# Side-chain edits in a minibinder against a carboxymuconolactone decarboxylase family protein

The target is a carboxymuconolactone decarboxylase family protein from a Nitrospirota bacterium. Its site is largely helical, mixing hydrophobic patches with glutamines and charged residues, and faces a three-helix binder of 64 residues. All structures and outcomes here are computational predictions, untested by experiment.

Target sequence: MTQSPTSSPEMTSILEPIRRQLGFIPNLLDELKKNPAVLRTYLQGQQALASGMLSPREQQAVQLRVSVMNQCTYCQAAHRWLGKQVGLTGEEIQTIERGEVPPKDTDLAGVIHATSLLFERKGWLNPETLQMLERQGVSREKLYEIIAYIGLKTISNYINHVAHTPIDSQFTSSGSQV

Starting binder: QELTEEEKRERRREAAELMQSVFDLVLRLAPKLGPEERKILFDFYVAIMDKIFENNPDLLYDFL

Folding the sequences together gives this model.
Amino acid sequence: MTQSPTSSPEMTSILEPIRRQLGFIPNLLDELKKNPAVLRTYLQGQQALASGMLSPREQQAVQLRVSVMNQCTYCQAAHRWLGKQVGLTGEEIQTIERGEVPPKDTDLAGVIHATSLLFERKGWLNPETLQMLERQGVSREKLYEIIAYIGLKTISNYINHVAHTPIDSQFTSSGSQV
Amino acid sequence: QELTEEEKRERRREAAELMQSVFDLVLRLAPKLGPEERKILFDFYVAIMDKIFENNPDLLYDFL
Repeated sequence: MTQSPTSSPEMTSILEPIRRQLGFIPNLLDELKKNPAVLRTYLQGQQALASGMLSPREQQAVQLRVSVMNQCTYCQAAHRWLGKQVGLTGEEIQTIERGEVPPKDTDLAGVIHATSLLFERKGWLNPETLQMLERQGVSREKLYEIIAYIGLKTISNYINHVAHTPIDSQFTSSGSQV
Repeated sequence: QELTEEEKRERRREAAELMQSVFDLVLRLAPKLGPEERKILFDFYVAIMDKIFENNPDLLYDFL
């Protein structure tokens, strides 16, 4: 009958290291606290993927690309900001948002391409496409991590649509450097 | 004494796995504890997570 102690006050405590390190709690996480099972699903999935084969730059590129394709302006702003923290340039960010393959030798070209194809084709990639992506540096392991990010970002993207989550000023402040 | 790219990735993987373990432990234990024990648990949690983030700041970004 009663709610679990992890439903609200414990979820605030779970997020305390984030608040201490970032200086604020992103509005998405405040929204996810409304359902502790969803918050746990999202955070534990993200933490598991952090130890995978995608680099931090690749992780942010994938999440930004998914958020653009799912039309989530909140997550687009968040991942632009996070992308800068892991070394994405403004040019790389724009390329990701347009879904283009960067023109120079870059570690991101394969994962941007794979993300768009997986999303557009709902995972139906033929053998020739899989071979091409492998030549672009997208191993089967990375491909499956991209699929997992499509799933996880759809959770946050759709929740932001439902909640009309306001974009944190920290993600949109043009004069602010973090 | 420069770490290879593989060694850097392995160290980041180990830190991420530690973070996951601490997070999972706290989620599992907190509902089973009274208020005083929960405070002790969360103080430990915050201290460990702060240390993990100090040594691995890009893991902080995995919360979004």

Each candidate is compared with the incumbent, the best design so far. Edited residues are the binder's; their partners are the target's.

## 1. Positions 16, 28 and 60

The candidate has valine in place of Ala16, aspartate in place of Arg28 and isoleucine in place of Leu60. Ala16 touches target Ala50 and Ser51, Arg28 has no stable partner, and Leu60 meets Ile18, Gln21 and Leu22.

Predicted target engagement improves, and these edits carry forward. Val16 reaches Gln47 and Ser51, Ile60 keeps leucine's partners, and Asp28 stays free. Branched side chains may fit more snugly, though no edit is isolated.

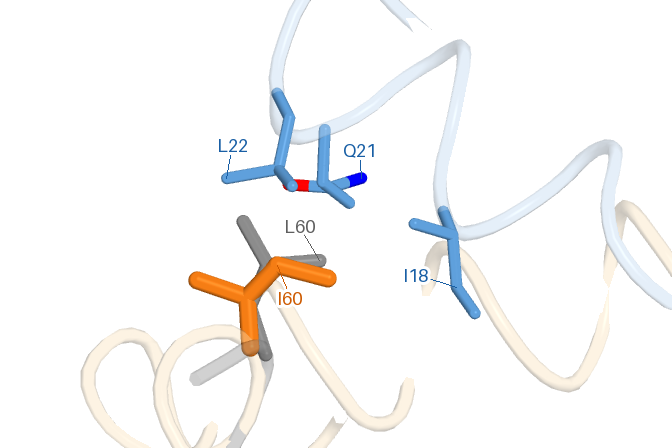
Isoleucine (orange) in place of Leu60 (gray), with target Ile18, Gln21 and Leu22 (blue). These views use one predicted model apiece and draw its polar contacts as dashes; only those that persist from model to model count as bonds in the text.

## 2. Positions 24, 30, 42 and 50

The edits are asparagine in place of Asp24, glycine in place of Ala30, isoleucine in place of Phe42 and glutamate in place of Asp50. The aspartates pair with target Arg40 and Arg20 respectively, Ala30 grazes Glu10, and Phe42 covers Glu10, Ser13 and Ile14.

The change appears neutral for predicted binding, so the incumbent stays. Ile42 retains only Ser13, but Asn24 hydrogen-bonds to Arg40 and Gln44, and Glu50 keeps its salt bridge. Binder Asp28 now pairs with Arg40, perhaps compensating for the lost charge.

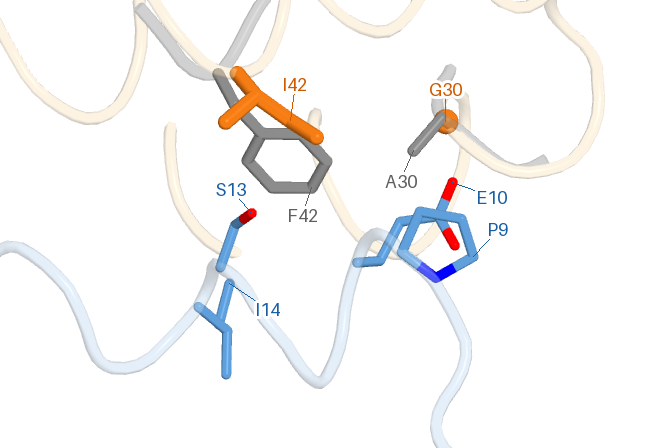
Isoleucine in place of Phe42 and glycine in place of Ala30, with target Glu10, Ser13 and Ile14.

## 3. Positions 27, 53 and 60

This candidate has glutamate in place of Leu27, leucine in place of Phe53 and tyrosine in place of Ile60. Leu27 rests against target Ile14 and Arg40, Phe53 against Pro17 and Gln21, and Ile60 against Ile18, Gln21 and Leu22.

The edits yield a much looser predicted binder. Glu27 pairs with Arg40, but binder Asp24 loses that bridge; Leu53 and Tyr60 keep only Gln21. Lost hydrophobic contact is a likely cost.

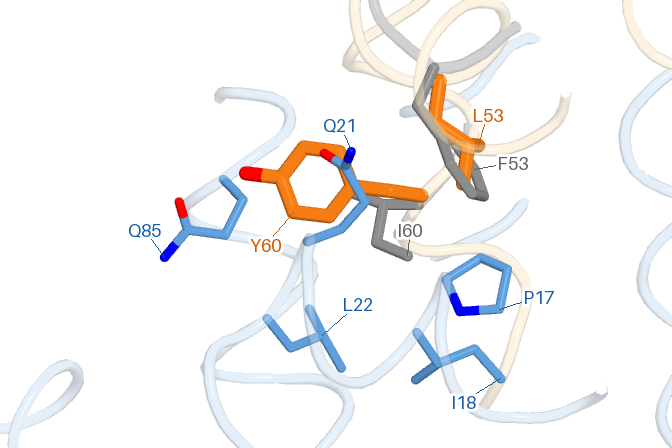
Tyrosine in place of Ile60 and leucine in place of Phe53, with target Pro17, Ile18, Gln21 and Leu22.

## 4. Positions 12, 30, 53 and 59

Here glutamine stands in place of Arg12, serine in place of Ala30, leucine in place of Phe53 and asparagine in place of Leu59. Arg12 hydrogen-bonds to the backbone of target Ala50, Ala30 and Leu59 brush Glu10 and Ala50 respectively, and Phe53 covers Pro17 and Gln21.

With these edits, the incumbent is expected to remain by far the better binder. Gln12, Ser30 and Asn59 find no lasting partners, and Leu53 misses Pro17. Losing arginine's backbone bond may contribute.

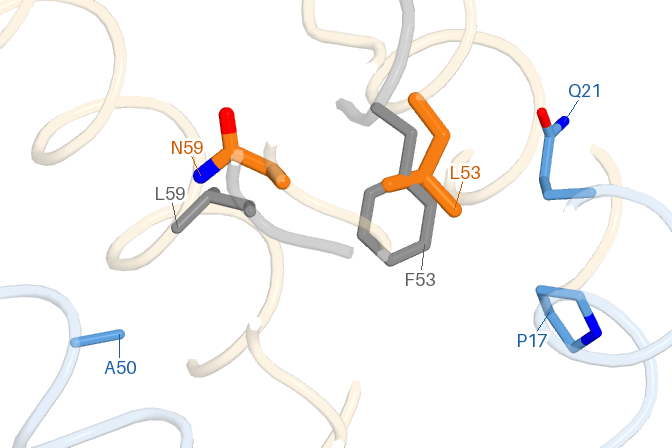
Leucine in place of Phe53 and asparagine in place of Leu59, with target Pro17, Gln21 and Ala50.

## 5. Positions 16, 27 and 42

The candidate has isoleucine in place of Val16, lysine in place of Leu27 and valine in place of Phe42. Val16 contacts target Gln47 and Ser51, Leu27 contacts Ile14 and Arg40, and Phe42 spans Glu10, Ser13 and Ile14.

Predicted engagement is sharply reduced. Ile16 adds Ala50, but Lys27 disengages and Val42 only skims Ser13. Uncovering Ile14 at both positions plausibly outweighs the gain.

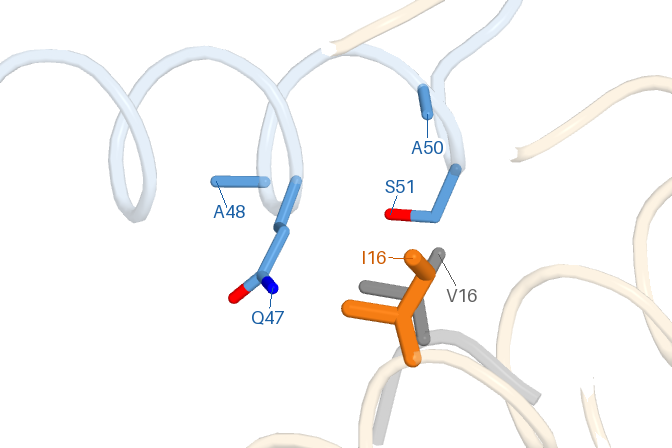
Isoleucine in place of Val16, with target Gln47, Ala50 and Ser51.

## 6. Positions 20, 23, 62 and 63

The edits are serine in place of Gln20, glutamine in place of Phe23, serine in place of Asp62 and tyrosine in place of Phe63. Gln20 bonds to the backbone of target Gln44, Phe23 meets Ile14, Leu43 and Gln44, Asp62 touches Ala50, and Phe63 meets Ile18 and Gln47.

Together they amount to a predicted gain for binding and carry forward. The serines make little contact, but Gln23 and Tyr63 both hydrogen-bond to Gln47, and Tyr63 adds Leu43. Satisfying Gln47's amide while covering its hydrophobic neighbours may explain the gain.

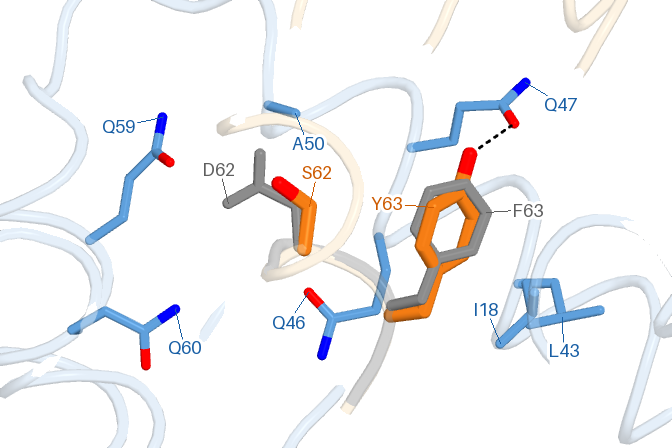
Tyrosine in place of Phe63 and serine in place of Asp62, with target Ile18, Leu43, Gln47 and Ala50.

## 7. Positions 9, 31 and 42

This candidate has serine in place of Arg9, lysine in place of Pro31 and serine in place of Phe42. Arg9 lies against target Gly52 and Met53, Pro31 grazes Glu10, and Phe42 meets Ser13 and Glu16.

The result is a looser predicted binder. Ser42 hydrogen-bonds to Ser13, but Ser9 scarcely reaches Gly52, Lys31 is unpaired, and binder Asp24 loses Arg40 and Gln44. One new bond probably cannot repay these losses.

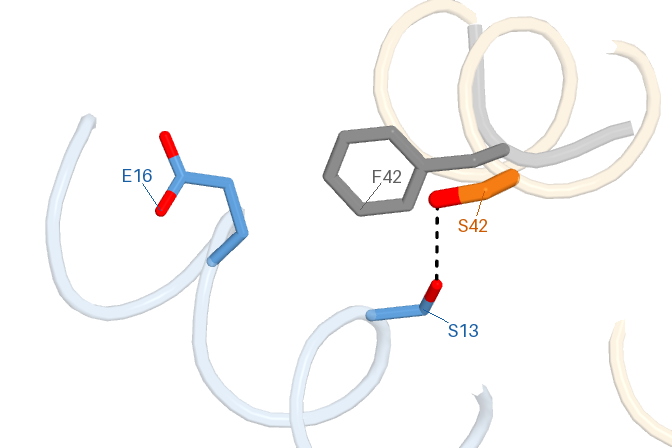
Serine in place of Phe42, with target Ser13 and Glu16.

## 8. Positions 30, 31, 45 and 50

Arginine stands in place of Ala30, serine in place of Pro31, isoleucine in place of Tyr45 and proline in place of Asp50. Ala30 and Pro31 skim target Glu10, Tyr45 covers Ile14 and Pro17 while bonding to Ile14's backbone, and Asp50 engages Arg20 and Gln21.

If these edits are made, the incumbent is predicted to bind far better. Arg30 pairs with Glu10, but Ser31 is free, Ile45 reaches only Ser13, and Pro50 loses Arg20. Proline may also distort the second helix.

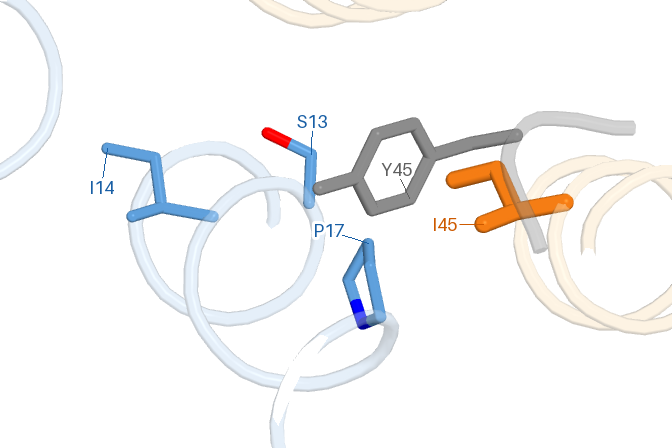
Isoleucine in place of Tyr45, with target Ser13, Ile14 and Pro17.

## 9. Positions 20, 27 and 53

The edits are leucine in place of Ser20, lysine in place of Leu27 and valine in place of Phe53. Ser20 brushes target Gln44 and Gln47, Leu27 meets Ile14 and Arg40, and Phe53 covers Pro17 and Gln21.

Modelled engagement is reduced. Leu20 settles against Gln44 and Ala48, while Val53 loses Pro17. Lys27 leaves Ile14 and sits beside the like-charged Arg40, suggesting repulsion.

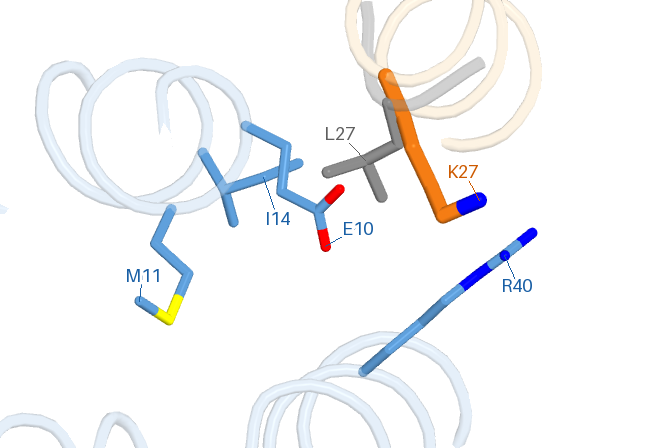
Lysine in place of Leu27, with target Ile14 and Arg40.

## 10. Positions 31, 53 and 63

The candidate has glutamine in place of Pro31, alanine in place of Phe53 and isoleucine in place of Tyr63. Pro31 grazes target Glu10, Phe53 covers Pro17 and Gln21, and Tyr63 engages Ile18, Leu43 and Gln47.

Predicted binding is essentially unchanged, and the incumbent stays. Gln31 is free, Ala53 keeps only Gln21, and Ile63 only Gln47. The contacts do not explain this tolerance, which cautions against blaming position 53 for earlier losses.

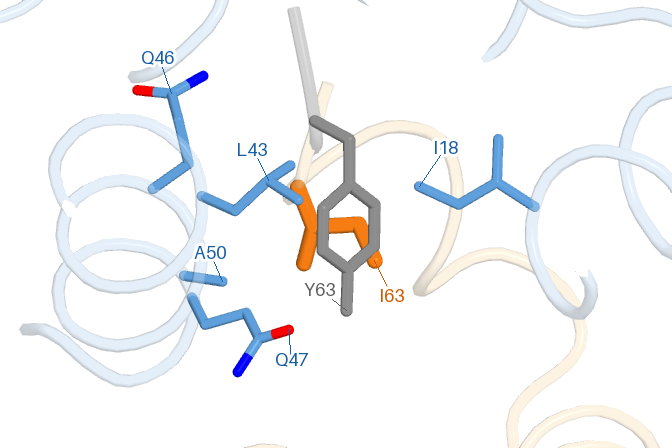
Isoleucine in place of Tyr63, with target Ile18, Leu43 and Gln47.

## 11. Positions 19, 30 and 42

Here alanine stands in place of Met19, glycine in place of Ala30 and isoleucine in place of Phe42. Met19 contacts target Gln47, Ala30 skims Glu10, and Phe42 meets Ser13 and Glu16.

The edits yield a tighter predicted binder and carry forward. Ala19 and Gly30 make marginal contact and Ile42 keeps Ser13, while binder Val26 gains Glu10 and Leu27 gains Met11. Smaller side chains may permit a closer approach, although Gly30 and Ile42 also featured in the neutral candidate 2.

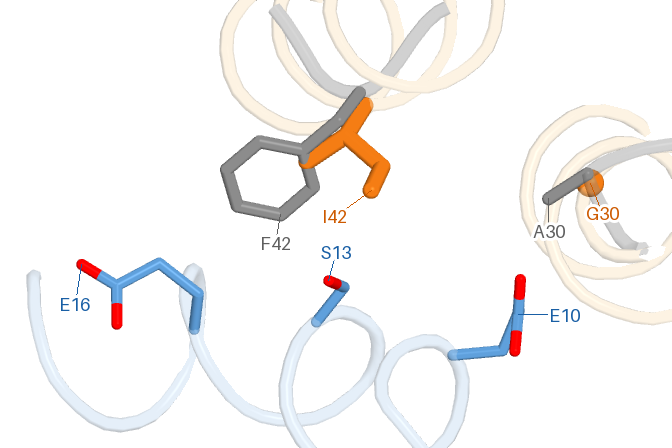
Isoleucine in place of Phe42 and glycine in place of Ala30, with target Glu10, Ser13 and Glu16.

## 12. Positions 13, 49 and 50

This candidate has histidine in place of Arg13, leucine in place of Met49 and asparagine in place of Asp50. Arg13 grazes target Ser51, Met49 rests against Pro17, and Asp50 pairs with Arg20.

With these edits, the incumbent is expected to stay far ahead. His13 meets Ser51 and Leu49 keeps Pro17, but Asn50 touches Arg20 without a salt bridge. The missing charge is a plausible cause.

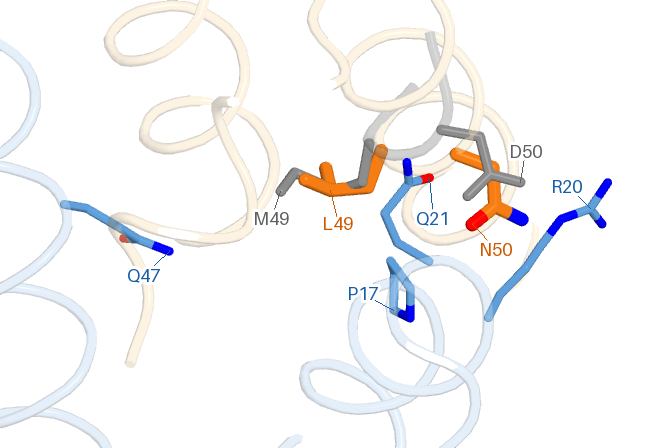
Asparagine in place of Asp50 and leucine in place of Met49, with target Pro17 and Arg20.

## 13. Positions 30, 46 and 62

The edits are arginine in place of Gly30, tyrosine in place of Val46 and threonine in place of Ser62. Gly30 skims target Glu10, Val46 meets Glu16, Pro17 and Arg20, and Ser62 brushes Gln46, Ala50 and Gln59.

Predicted engagement falls steeply. Arg30 pairs with Glu10, Tyr46 adds Ser13, and Thr62 meets Ala50, yet binder Val26 and Pro31 lose Glu10. The added bulk may displace neighbouring contacts.

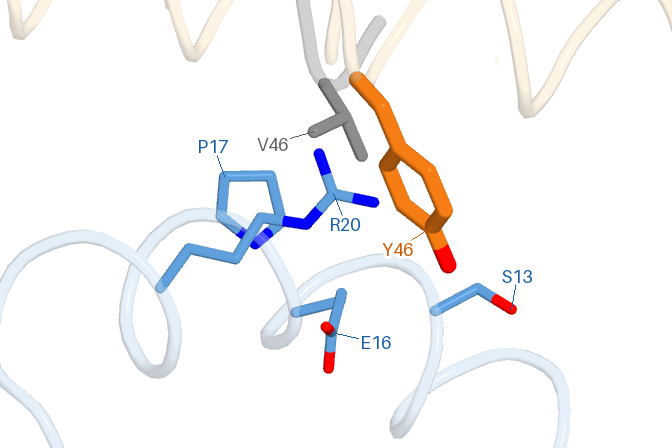
Tyrosine in place of Val46, with target Ser13, Glu16, Pro17 and Arg20.

## 14. Positions 24, 27 and 58

Asparagine stands in place of Asp24, isoleucine in place of Leu27 and glutamate in place of Asp58. Asp24 engages target Arg40 and Gln44, Leu27 meets Glu10, Met11, Ile14 and Arg40, and Asp58 grazes Gln85 and Val86.

The edits look neutral for computed binding, so the incumbent stays. Asn24 hydrogen-bonds to both partners, Ile27 loses only Glu10, and Glu58 remains peripheral. Similar shapes apparently preserve the fit.

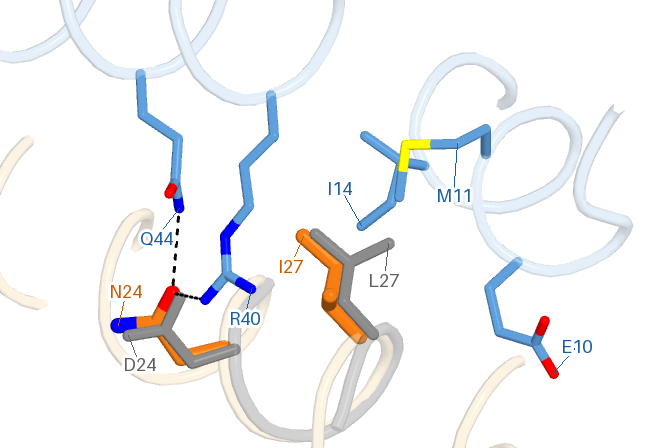
Isoleucine in place of Leu27 and asparagine in place of Asp24, with target Met11, Ile14, Arg40 and Gln44.

## 15. Positions 9, 12 and 20

The candidate has glutamate in place of Arg9, leucine in place of Arg12 and arginine in place of Ser20. Arg9 touches target Met53, Arg12 bonds to Ala50's backbone, and Ser20 skims Gln44 and Gln47.

These edits give a looser predicted binder. None of the new residues holds a contact, and binder Val16 loses Gln47 and Ser51, suggesting that this end of the first helix lifts away.

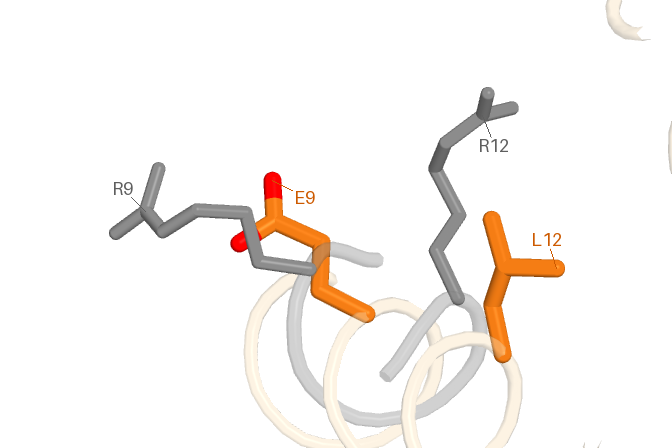
Leucine in place of Arg12 and glutamate in place of Arg9, with the old binder overlaid on the new pose and no target residue near enough to draw.

## 16. Positions 12, 45 and 46

The edits are histidine in place of Arg12, glutamine in place of Tyr45 and tyrosine in place of Val46. Arg12 and Tyr45 bond to the backbones of target Ala50 and Ile14 respectively, Tyr45 also covers Ile14 and Pro17, and Val46 meets Glu16, Pro17 and Arg20.

If they are made, the incumbent is predicted to bind much better. His12 keeps its bond and Tyr46 adds Ser13. Gln45 bonds to Ser13 and still touches Ile14, but loses Pro17 and the backbone bond. Moving the ring along one position probably spoils the fit.

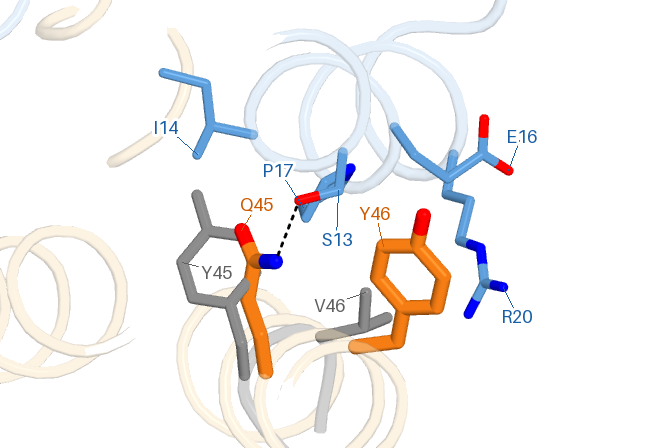
Tyrosine in place of Val46 and glutamine in place of Tyr45, with target Ser13, Ile14, Pro17 and Arg20.

## 17. Positions 12, 38, 49 and 64

Alanine stands in place of Arg12, glutamate in place of Arg38, and tyrosine in place of both Met49 and Leu64. Arg12 bonds to target Ala50, Arg38 pairs with Glu10, and Met49 touches Pro17. Leu64 nestles among Pro26, Leu28, Leu29, Leu82 and Phe171, its backbone bonding to Tyr42, Gln46 and Lys153.

Modelled engagement is greatly reduced. Tyr49 adds a bond to Gln47, but Ala12 loses Ala50 and Glu38 faces the like-charged Glu10. Tyr64 trades the Tyr42 and Gln46 bonds for one to His79. Repulsion and a reseated terminus may both contribute.

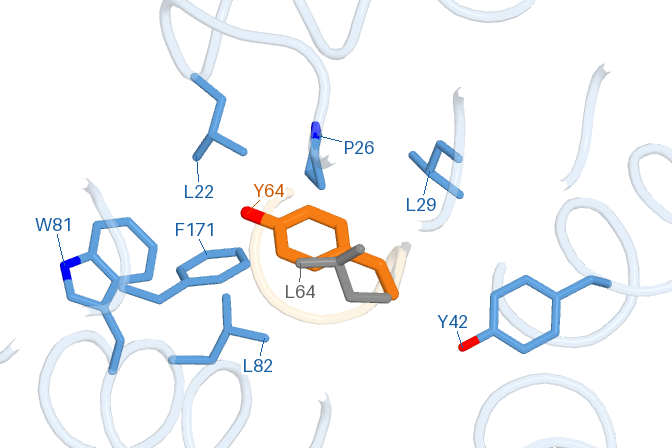
Tyrosine in place of Leu64, with target Pro26, Leu29, Tyr42, Leu82 and Phe171.

## What the predictions favor

Candidate 11, which incorporates the edits of candidates 1 and 6, is best overall. It has a confidently modelled interface and is predicted to bind far better than the start.

Final binder: QELTEEEKRERRREAVELASSVQDLVLDLGPKLGPEERKILIDFYVAIMDKIFENNPDLIYSYL

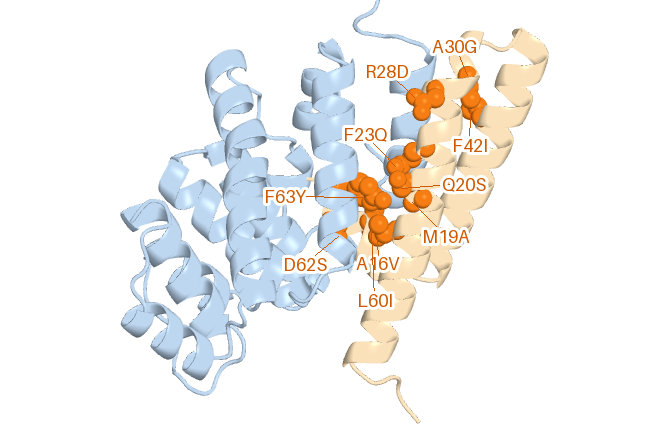
The final complex, with the target pale blue, the binder pale orange and side chains that differ from the start as orange spheres.

Because edits come in groups, individual preferences are inferences. The predictions favor leucine or isoleucine at binder position 27 against target Ile14, Tyr45 and a compact Val46 over target Pro17, and Ile60 beside target Ile18 and Leu22. Binder Leu64 occupies a hydrophobic pocket, while the unedited Tyr61 covers target Trp81, Leu82 and Val86.

Around this core they favor an acid at binder position 50 for target Arg20, aspartate or asparagine at 24 for target Arg40, and arginines at 12 and 38 for target Ala50's backbone and Glu10. Binder Gln23 and Tyr63 suit target Gln47, although the rings at 53 and 63 can be lost together with little predicted cost.

The predictions disfavor charge at binder position 27, arginine at 30, tyrosine at 46, and like charges across the interface. New salt bridges appear to offer little when they displace established contacts.